Mutating a nanobody against the ribonuclease P protein component

The target is the ribonuclease P protein component from an unclassified Ignavibacteriota bacterium: MNSLTPLMVPIKGHDSFKRVLAKGIIVRTDNFLGSFVPNTRKIEPVCFGISIPKRHAKKAVVRNRTKRLVKESLISLAQNEKEKLLTFEEFVLIRTVKLPSHPKLVRLDDVKSEIYALFGKAMMRIG

The starting nanobody, numbered sequentially along its chain, is: EVQLVESGGGVVQPGGSLRLSCVASRITIRYSVMAWYRQTPGNQRDWLATIIDEDLAFYADSVKGRFTVSRDNAKNTVYLQMNSLRPEDTALYYCRDAERDYWGQGTLVTVSS

Computed backbone of the complex, before any changes:
């Protein structure tokens, strides 16, 4: 297996996250918001950021699990629908609704469905 | 037609304060992602602040601690409270519905030393 260059990498630095939020195409699902910068230059790797605000989850264990499930959802998207992932050179994903206080109540299938929907909506916006 | 109308700009001395308002018509902004930008002649628009939902907000470092974005959903209005104003804050200030990509006409803020 050739593990040369990762397909996606985390955004480094708070300023980069804010920049993506400021210039990207904004779409949302019931519980998440995404800001997506189109990848017109076909750049790899693409850069991602995830924010689970403390206001929506006071417990770190809930925030960390939710971030992990979002990352797993992005990995699934990369494996199954690579072209959708590569449509955007930078994107940030933000939880916008309160999470359950028990971490096991945050379910992968629910998160994955919304992450896939965010990418679908973002692609519809670029036409 | 959707309109965003900024107001509250004017001339103020350094160290002063202003509150900008952005009133929306023909859309409800209660759950919209709303943002403020500013622009000086010959430059691109600089992002200042974004408010998500009711009170989740992000700020550019240049204004963090001095500016506060808020909303009044009953008045369909977003505010930018600007404190400790400096001459470099002189600019045309724009409100934006970032989800629908609508922009206001801008309101001018002049900080005169």

All structures and binding effects described here are predicted by computation, not measured in a laboratory.

1. The starting nanobody is the first template, and this mutant changes its Ile52 to Pro, Asp53 to Glu, Tyr59 to Lys and Glu99 to His. Ile52 and Asp53, in CDR2, only graze the target. Tyr59 hydrogen-bonds through the backbone to target Lys18, while Glu99 in CDR3 packs on target Ile26, salt-bridges to Arg28 and makes a backbone hydrogen bond to Arg125. Predicted binding is greatly reduced. No reliable pose emerges; losing the acid beside Arg28 is one possible cause among several.

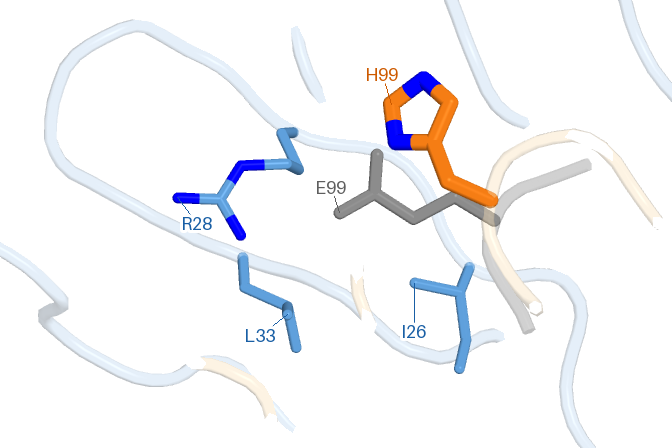
Glu99 to His near target Ile26, Arg28 and Leu33, with the old side chain gray, the new one orange and target residues blue. Each close-up shows one of several predicted models, with close polar atoms joined by dashes; the text follows the consensus of the predictions, so the two can differ.

2. Phe58 to Val alters a CDR2 residue that packs against target Phe17, Leu21 and Ile94. The mutant ranks worse. Its placement is uncertain, but valine is probably too short to cover this hydrophobic patch.

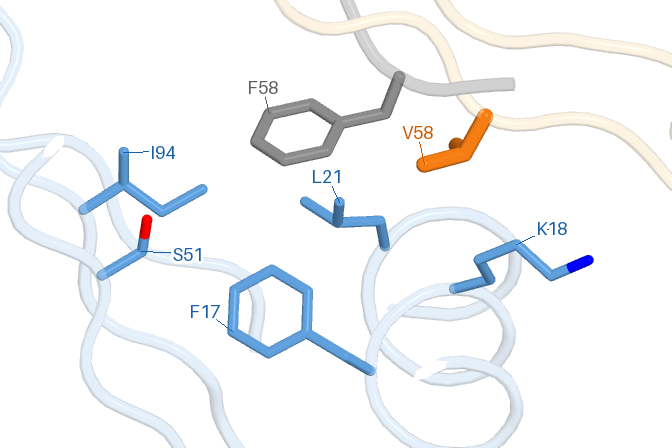
Phe58 to Val beside target Phe17, Leu21 and Ile94.

3. Thr50 to Asp and Tyr59 to Thr replace the CDR2 residues that respectively pack on target Leu21 and make a backbone hydrogen bond to Lys18. Computed binding goes down sharply, and the complex cannot be modelled with confidence. A charge against leucine may be costly, though the two mutations are not separated.

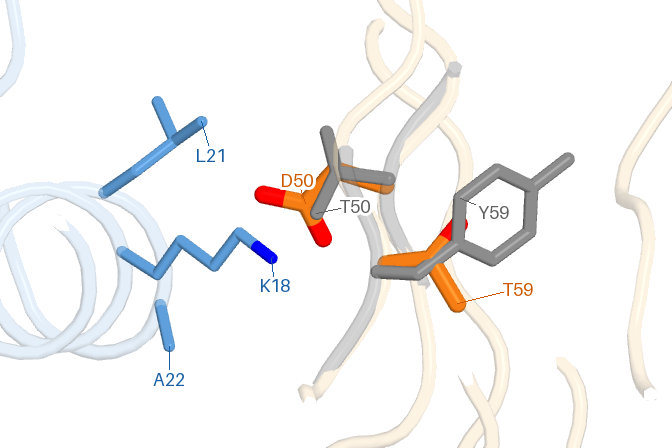
Thr50 to Asp and Tyr59 to Thr near target Lys18, Leu21 and Ala22.

4. This mutant combines Thr50 to Ser, Asp53 to Lys, Leu56 to Met and Phe58 to Val. In the template, Thr50 rests on target Leu21, Asp53 brushes Thr96, Leu56 packs on target Pro53, and Phe58 covers the hydrophobic patch. It is predicted to bind far more weakly, with no dependable pose. Val58 is already unfavorable alone, and the other mutations appear to add to the loss.

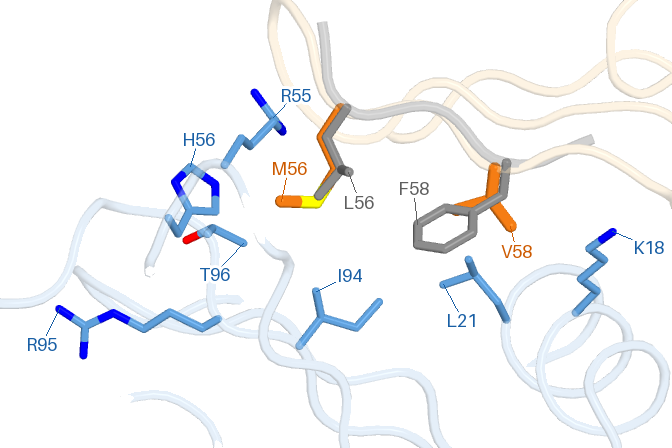
Leu56 to Met and Phe58 to Val amid target Leu21, Arg55, His56 and Ile94.

5. Phe58 to Tyr adds a hydroxyl to the ring lying on target Phe17, Leu21 and Ile94. Predicted binding is improved, and the mutant becomes the template. Tyr58 packs on target His14, Phe17 and Leu21. It likely preserves the aromatic cover while offering a polar tip to the edge of the patch.

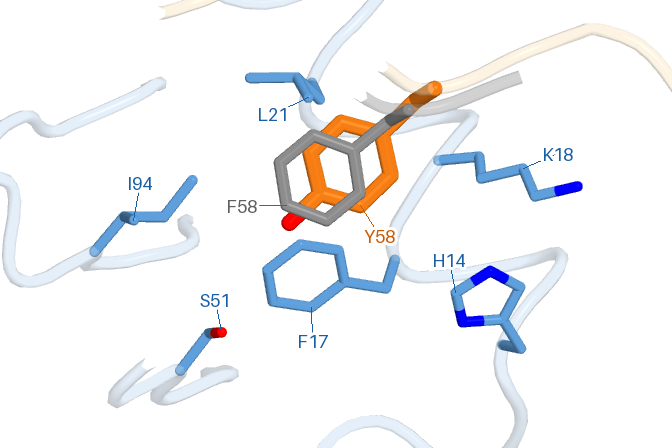
Phe58 to Tyr with target His14, Phe17, Leu21 and Ile94.

6. Tyr31 to Asn in CDR1 accompanies Asp53 to Pro. Tyr31 makes a backbone hydrogen bond to target Arg28, and in this template Asp53 salt-bridges to target Arg55. The pair ranks better and is carried forward. Asn31 keeps the backbone bond, and the binder's Pro53 packs on target Thr96. Nearby, binder Ile52 now packs on target Ile94, while Glu54 gains a backbone bond to Arg55 and packing on His56. Proline may stiffen CDR2 in a useful shape, but neither mutation is tested alone.

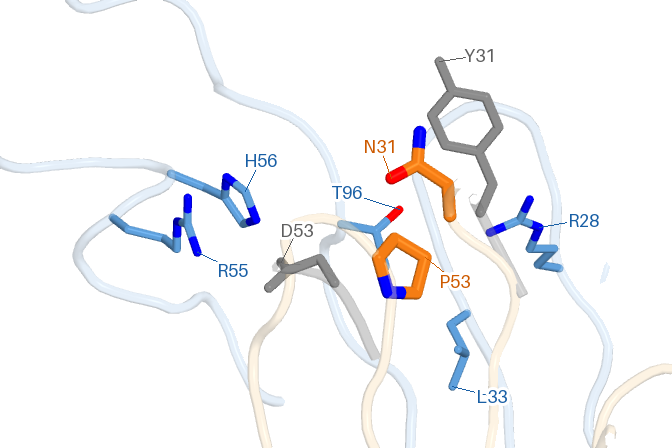
Tyr31 to Asn and Asp53 to Pro near target Arg28, Arg55 and Thr96.

7. Glu54 to Gly and Asp55 to Gly remove two acidic side chains from CDR2. Glu54 holds target Arg55 by a salt bridge and a backbone hydrogen bond and packs on His56; Asp55 only skims Arg55. Computed binding goes down. Gly54 retains just the backbone bond, and binder Pro53 picks up packing on target Arg28. Adjacent glycines may leave the loop too flexible, with too little negative charge for this basic surface.

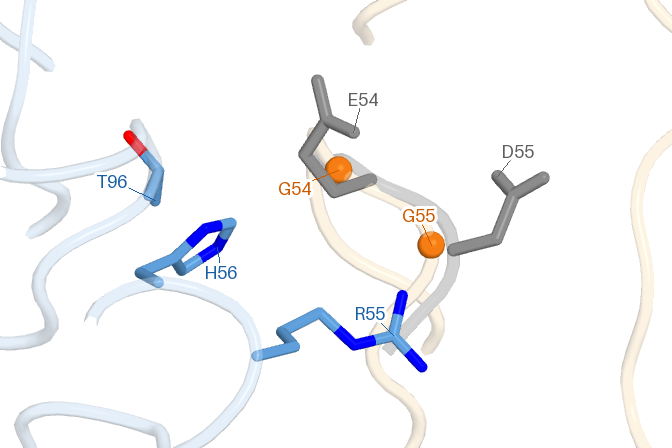
Glu54 to Gly and Asp55 to Gly beside target Arg55 and His56.

8. Val33 to Tyr enlarges a CDR1 residue seated on the target's strand residues Ile26 and Leu33. The mutant ranks far worse and has no trustworthy pose. The likely explanation is that a snug site for valine cannot hold a ring.

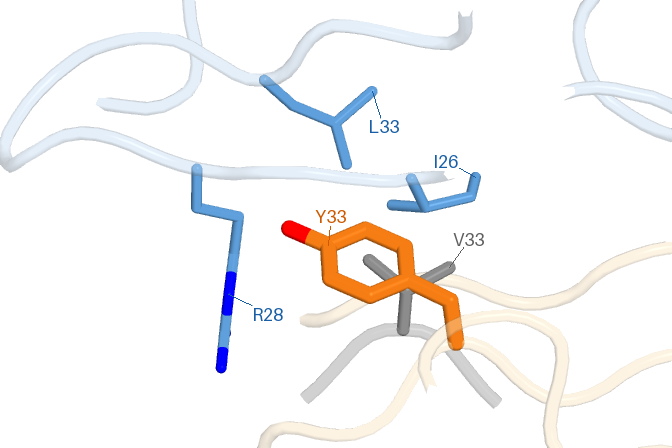
Val33 to Tyr against target Ile26, Arg28 and Leu33.

9. The mutations are Ile29 to Val, Ser32 to Ala, Glu54 to Gly and Leu56 to Thr. Ile29 has no lasting target contact, Ser32 grazes target Arg28, Glu54 engages Arg55 and His56, and Leu56 packs on target Pro53 and Arg55. The mutant is predicted to bind more tightly and becomes the template. Gly54 keeps the backbone bond to Arg55 and Thr56 still packs on target Pro53, while binder Glu99 loses its packing on Arg28. The contacts do not explain the gain, but the salt bridge from position 54 is evidently dispensable here.

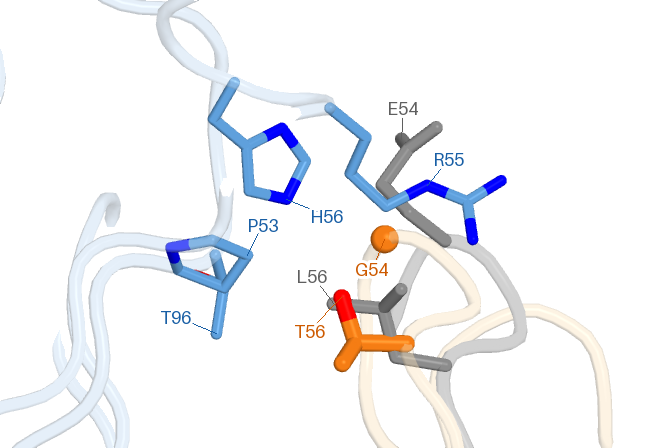
Glu54 to Gly and Leu56 to Thr near target Pro53, Arg55 and His56.

10. Gly54 to Ser is paired with Tyr58 to Ser. Gly54 bonds through the backbone to target Arg55, and Tyr58 now lies on target Phe17, Leu21 and Ile94. Predicted binding falls steeply, and no convincing pose is found. Loss of the ring is the likelier cause, given the result with Val58.

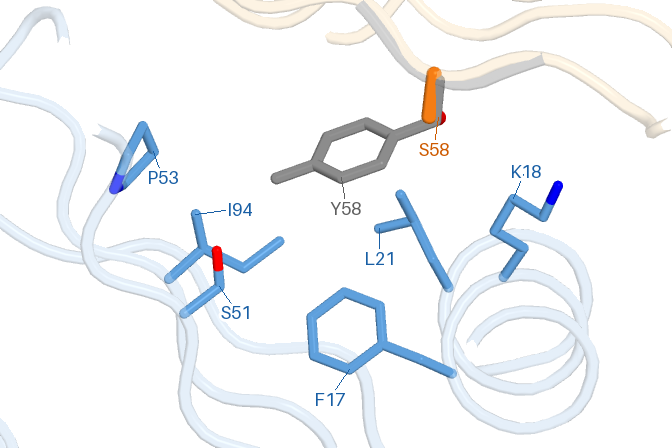
Tyr58 to Ser, laid onto the template's pose, with target Phe17, Leu21 and Ile94.

11. This mutant carries Tyr58 to Leu, Tyr59 to Arg, Arg96 to Val and Ala98 to Val. Tyr58 covers the hydrophobic patch and Tyr59 has its backbone bond to target Lys18; in CDR3, Arg96 hydrogen-bonds to the backbone of target Ala22 and Ala98 brushes Ile26. It ranks much worse, without a settled pose. Leucine may be a poor substitute for a flat ring, and valine cannot make arginine's side-chain hydrogen bond.

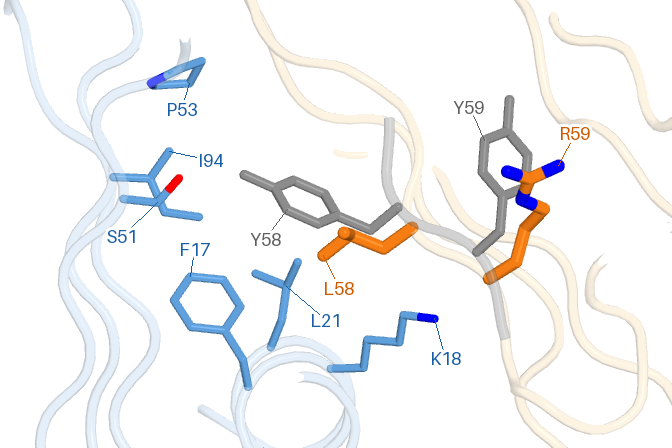
Tyr58 to Leu and Tyr59 to Arg near target Phe17, Lys18, Leu21 and Ile94.

12. Ala32 to Ser and Asp55 to Gly alter a light contact with target Arg28 and a backbone hydrogen bond to target Arg55, respectively. Computed binding drops a long way. Gly55 keeps the bond and binder Glu99 regains packing on Arg28, but Ser32 has no steady contact. Binder Pro53 comes off target Thr96 and Thr56 off target Pro53, suggesting that CDR2 sits less securely.

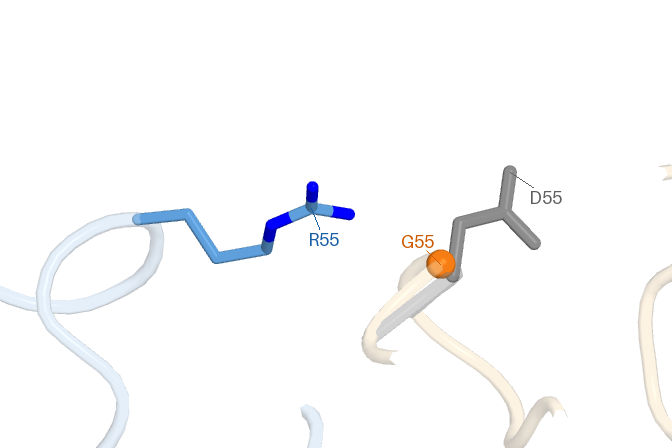
Asp55 to Gly beside target Arg55.

13. Asp55 to Gly is now made alone, at the residue whose backbone bonds to target Arg55. Predicted binding is reduced. Gly55 only grazes Arg55, binder Pro53 leaves target Thr96, and binder Arg100 comes close to the like-charged target Arg28. Aspartate probably steadies the loop and complements the local positive charge. The larger loss in mutant 12 suggests that Ser32 adds a penalty of its own.

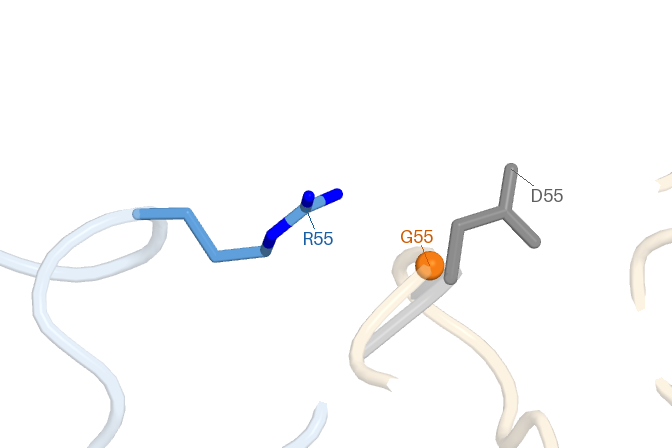
The single mutation Asp55 to Gly, with target Arg55.

14. Ala32 to Val, Pro53 to Tyr, Tyr58 to Gly and Tyr59 to Ile are made together. The old residues respectively graze target Arg28, pack on Thr96, cover the hydrophobic patch and bond through the backbone to Lys18. The mutant ranks far worse and cannot be placed reliably. Stripping the ring from position 58 could account for much of this, although crowding at 32 or 53 may contribute.

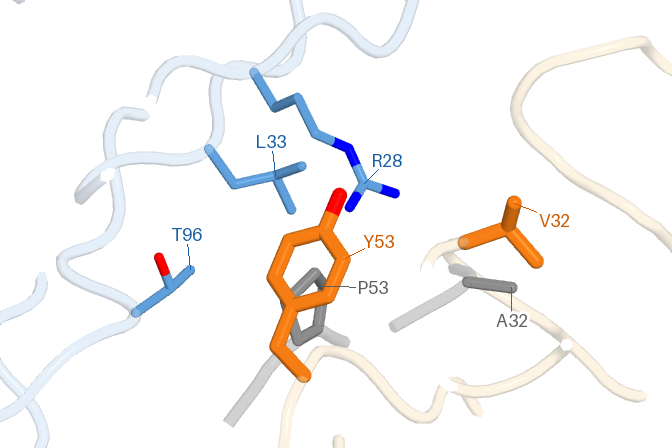
Pro53 to Tyr and Ala32 to Val, laid onto the template's pose, near target Arg28, Leu33 and Thr96.

15. Asn31 to Arg changes the CDR1 residue that makes a backbone hydrogen bond to target Arg28. The mutant is predicted to bind more weakly. The bond survives, but binder Arg31 and Arg100 both lie near Arg28, so charge repulsion is a plausible cause.

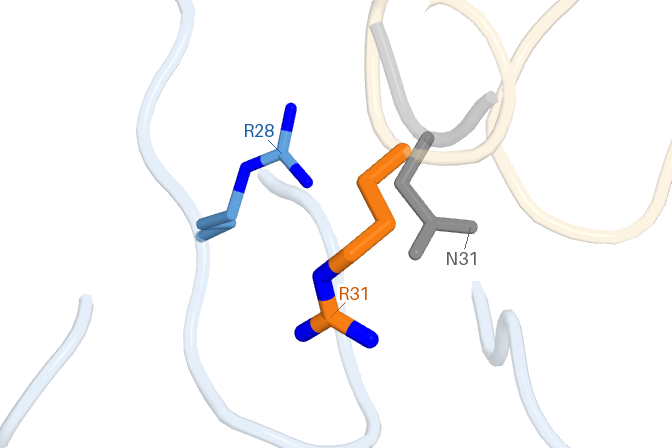
Asn31 to Arg beside target Arg28.

16. Asn31 to Asp and Tyr59 to Arg replace residues with backbone bonds to target Arg28 and Lys18, respectively. Computed binding goes down. Both bonds persist, yet Asp31 forms no salt bridge, binder Arg100 nears Arg28, and binder Pro53 and Thr56 lose their packing. Arg59 may be unwelcome near a lysine, but either mutation could be responsible.

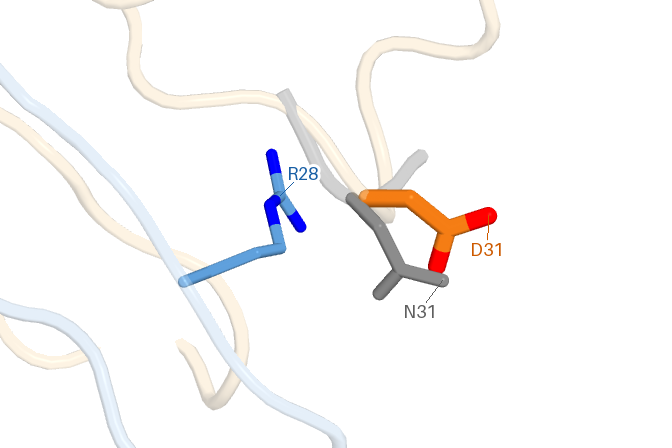
Asn31 to Asp beside target Arg28.

17. This mutant combines Asn31 to Gln, Ala32 to Gly, Thr50 to Ile and Thr56 to Ser. Asn31 has its backbone bond to target Arg28, Ala32 and Thr50 lightly touch Arg28 and Leu21 respectively, and Thr56 packs on target Pro53. Predicted binding is essentially unchanged, so the template stays. Gln31 keeps the bond and Ile50 packs on Leu21, whereas Ser56 only skims the target. Binder Pro53 gains packing on target Leu33 as Val33 loses it. Gains and losses may cancel.

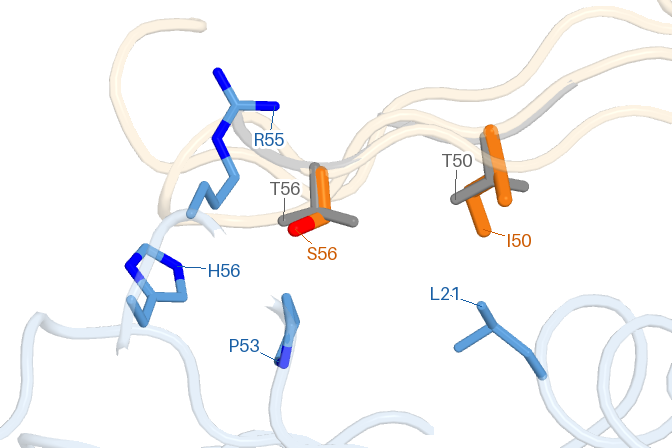
Thr50 to Ile and Thr56 to Ser with target Leu21, Pro53, Arg55 and His56.

18. Val29 to Ile, Ala32 to Ser, Asp55 to Gly and Thr56 to Ile come together. Val29 has no steady target contact, Ala32 grazes target Arg28, Asp55 bonds through the backbone to Arg55, and Thr56 rests on target Pro53. The mutant ranks much worse. Ile56 packs on target Pro53 and Arg55, and binder Pro53 and Glu99 pack on Arg28. This extra packing apparently cannot offset the combination of Ser32 and Gly55, also present in mutant 12.

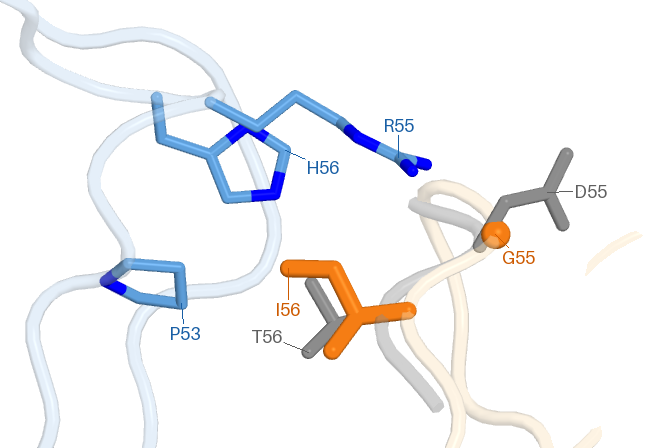
Asp55 to Gly and Thr56 to Ile near target Pro53, Arg55 and His56.

19. Asn31 to Lys again changes the residue whose backbone bonds to target Arg28. Predicted binding is reduced. The bond remains, so the contacts offer no direct explanation, but the agreement with Arg31 suggests that positive charge is disfavored here.

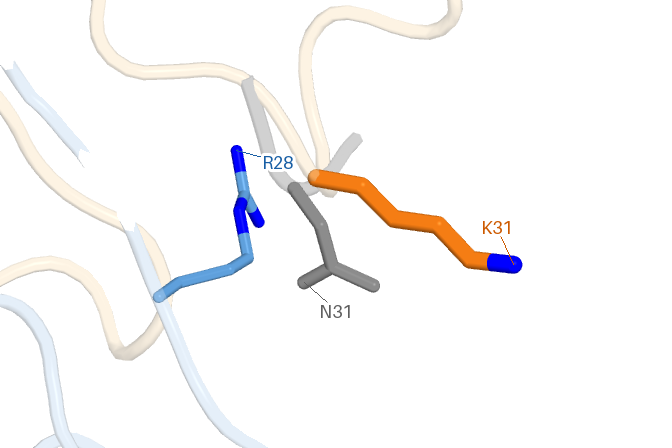
Asn31 to Lys beside target Arg28.

The best design is mutant 9, which ranks far better than the start and has a confidently modelled interface. It carries Ile29 to Val, Tyr31 to Asn, Ser32 to Ala, Asp53 to Pro, Glu54 to Gly, Leu56 to Thr and Phe58 to Tyr.

Its sequence is: EVQLVESGGGVVQPGGSLRLSCVASRITVRNAVMAWYRQTPGNQRDWLATIIPGDTAYYADSVKGRFTVSRDNAKNTVYLQMNSLRPEDTALYYCRDAERDYWGQGTLVTVSS

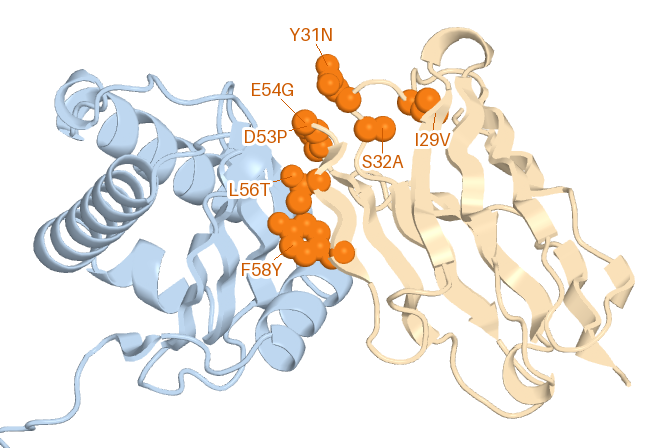
The whole final complex, with the target pale blue, the binder pale orange and side chains that differ from the start as orange spheres.

Against this target, the predictions favor an aromatic residue at binder position 58, preferably tyrosine, over target Phe17, Leu21 and Ile94, and a compact valine at 33 against Ile26 and Leu33. In CDR2 they favor Ile52 and Pro53 packing on target Leu33, Ile94 and Thr96, and Gly54 and Asp55 making backbone bonds to Arg55, with Thr56 on target Pro53. Near target Arg28, they favor a neutral residue at 31 and alanine over serine at 32.

The best model also retains binder Trp47 on target Lys18 and Ala22, hydrogen bonds from Tyr37 and Arg96 to Ala22 and from Tyr59 to Lys18, and salt bridges from Asp61 to Lys18 and Glu99 to Arg28, though none of these is tested alone. The predictions argue against a small side chain at 58, a bulky ring at 33, glycine at 55 and positive charge at 31.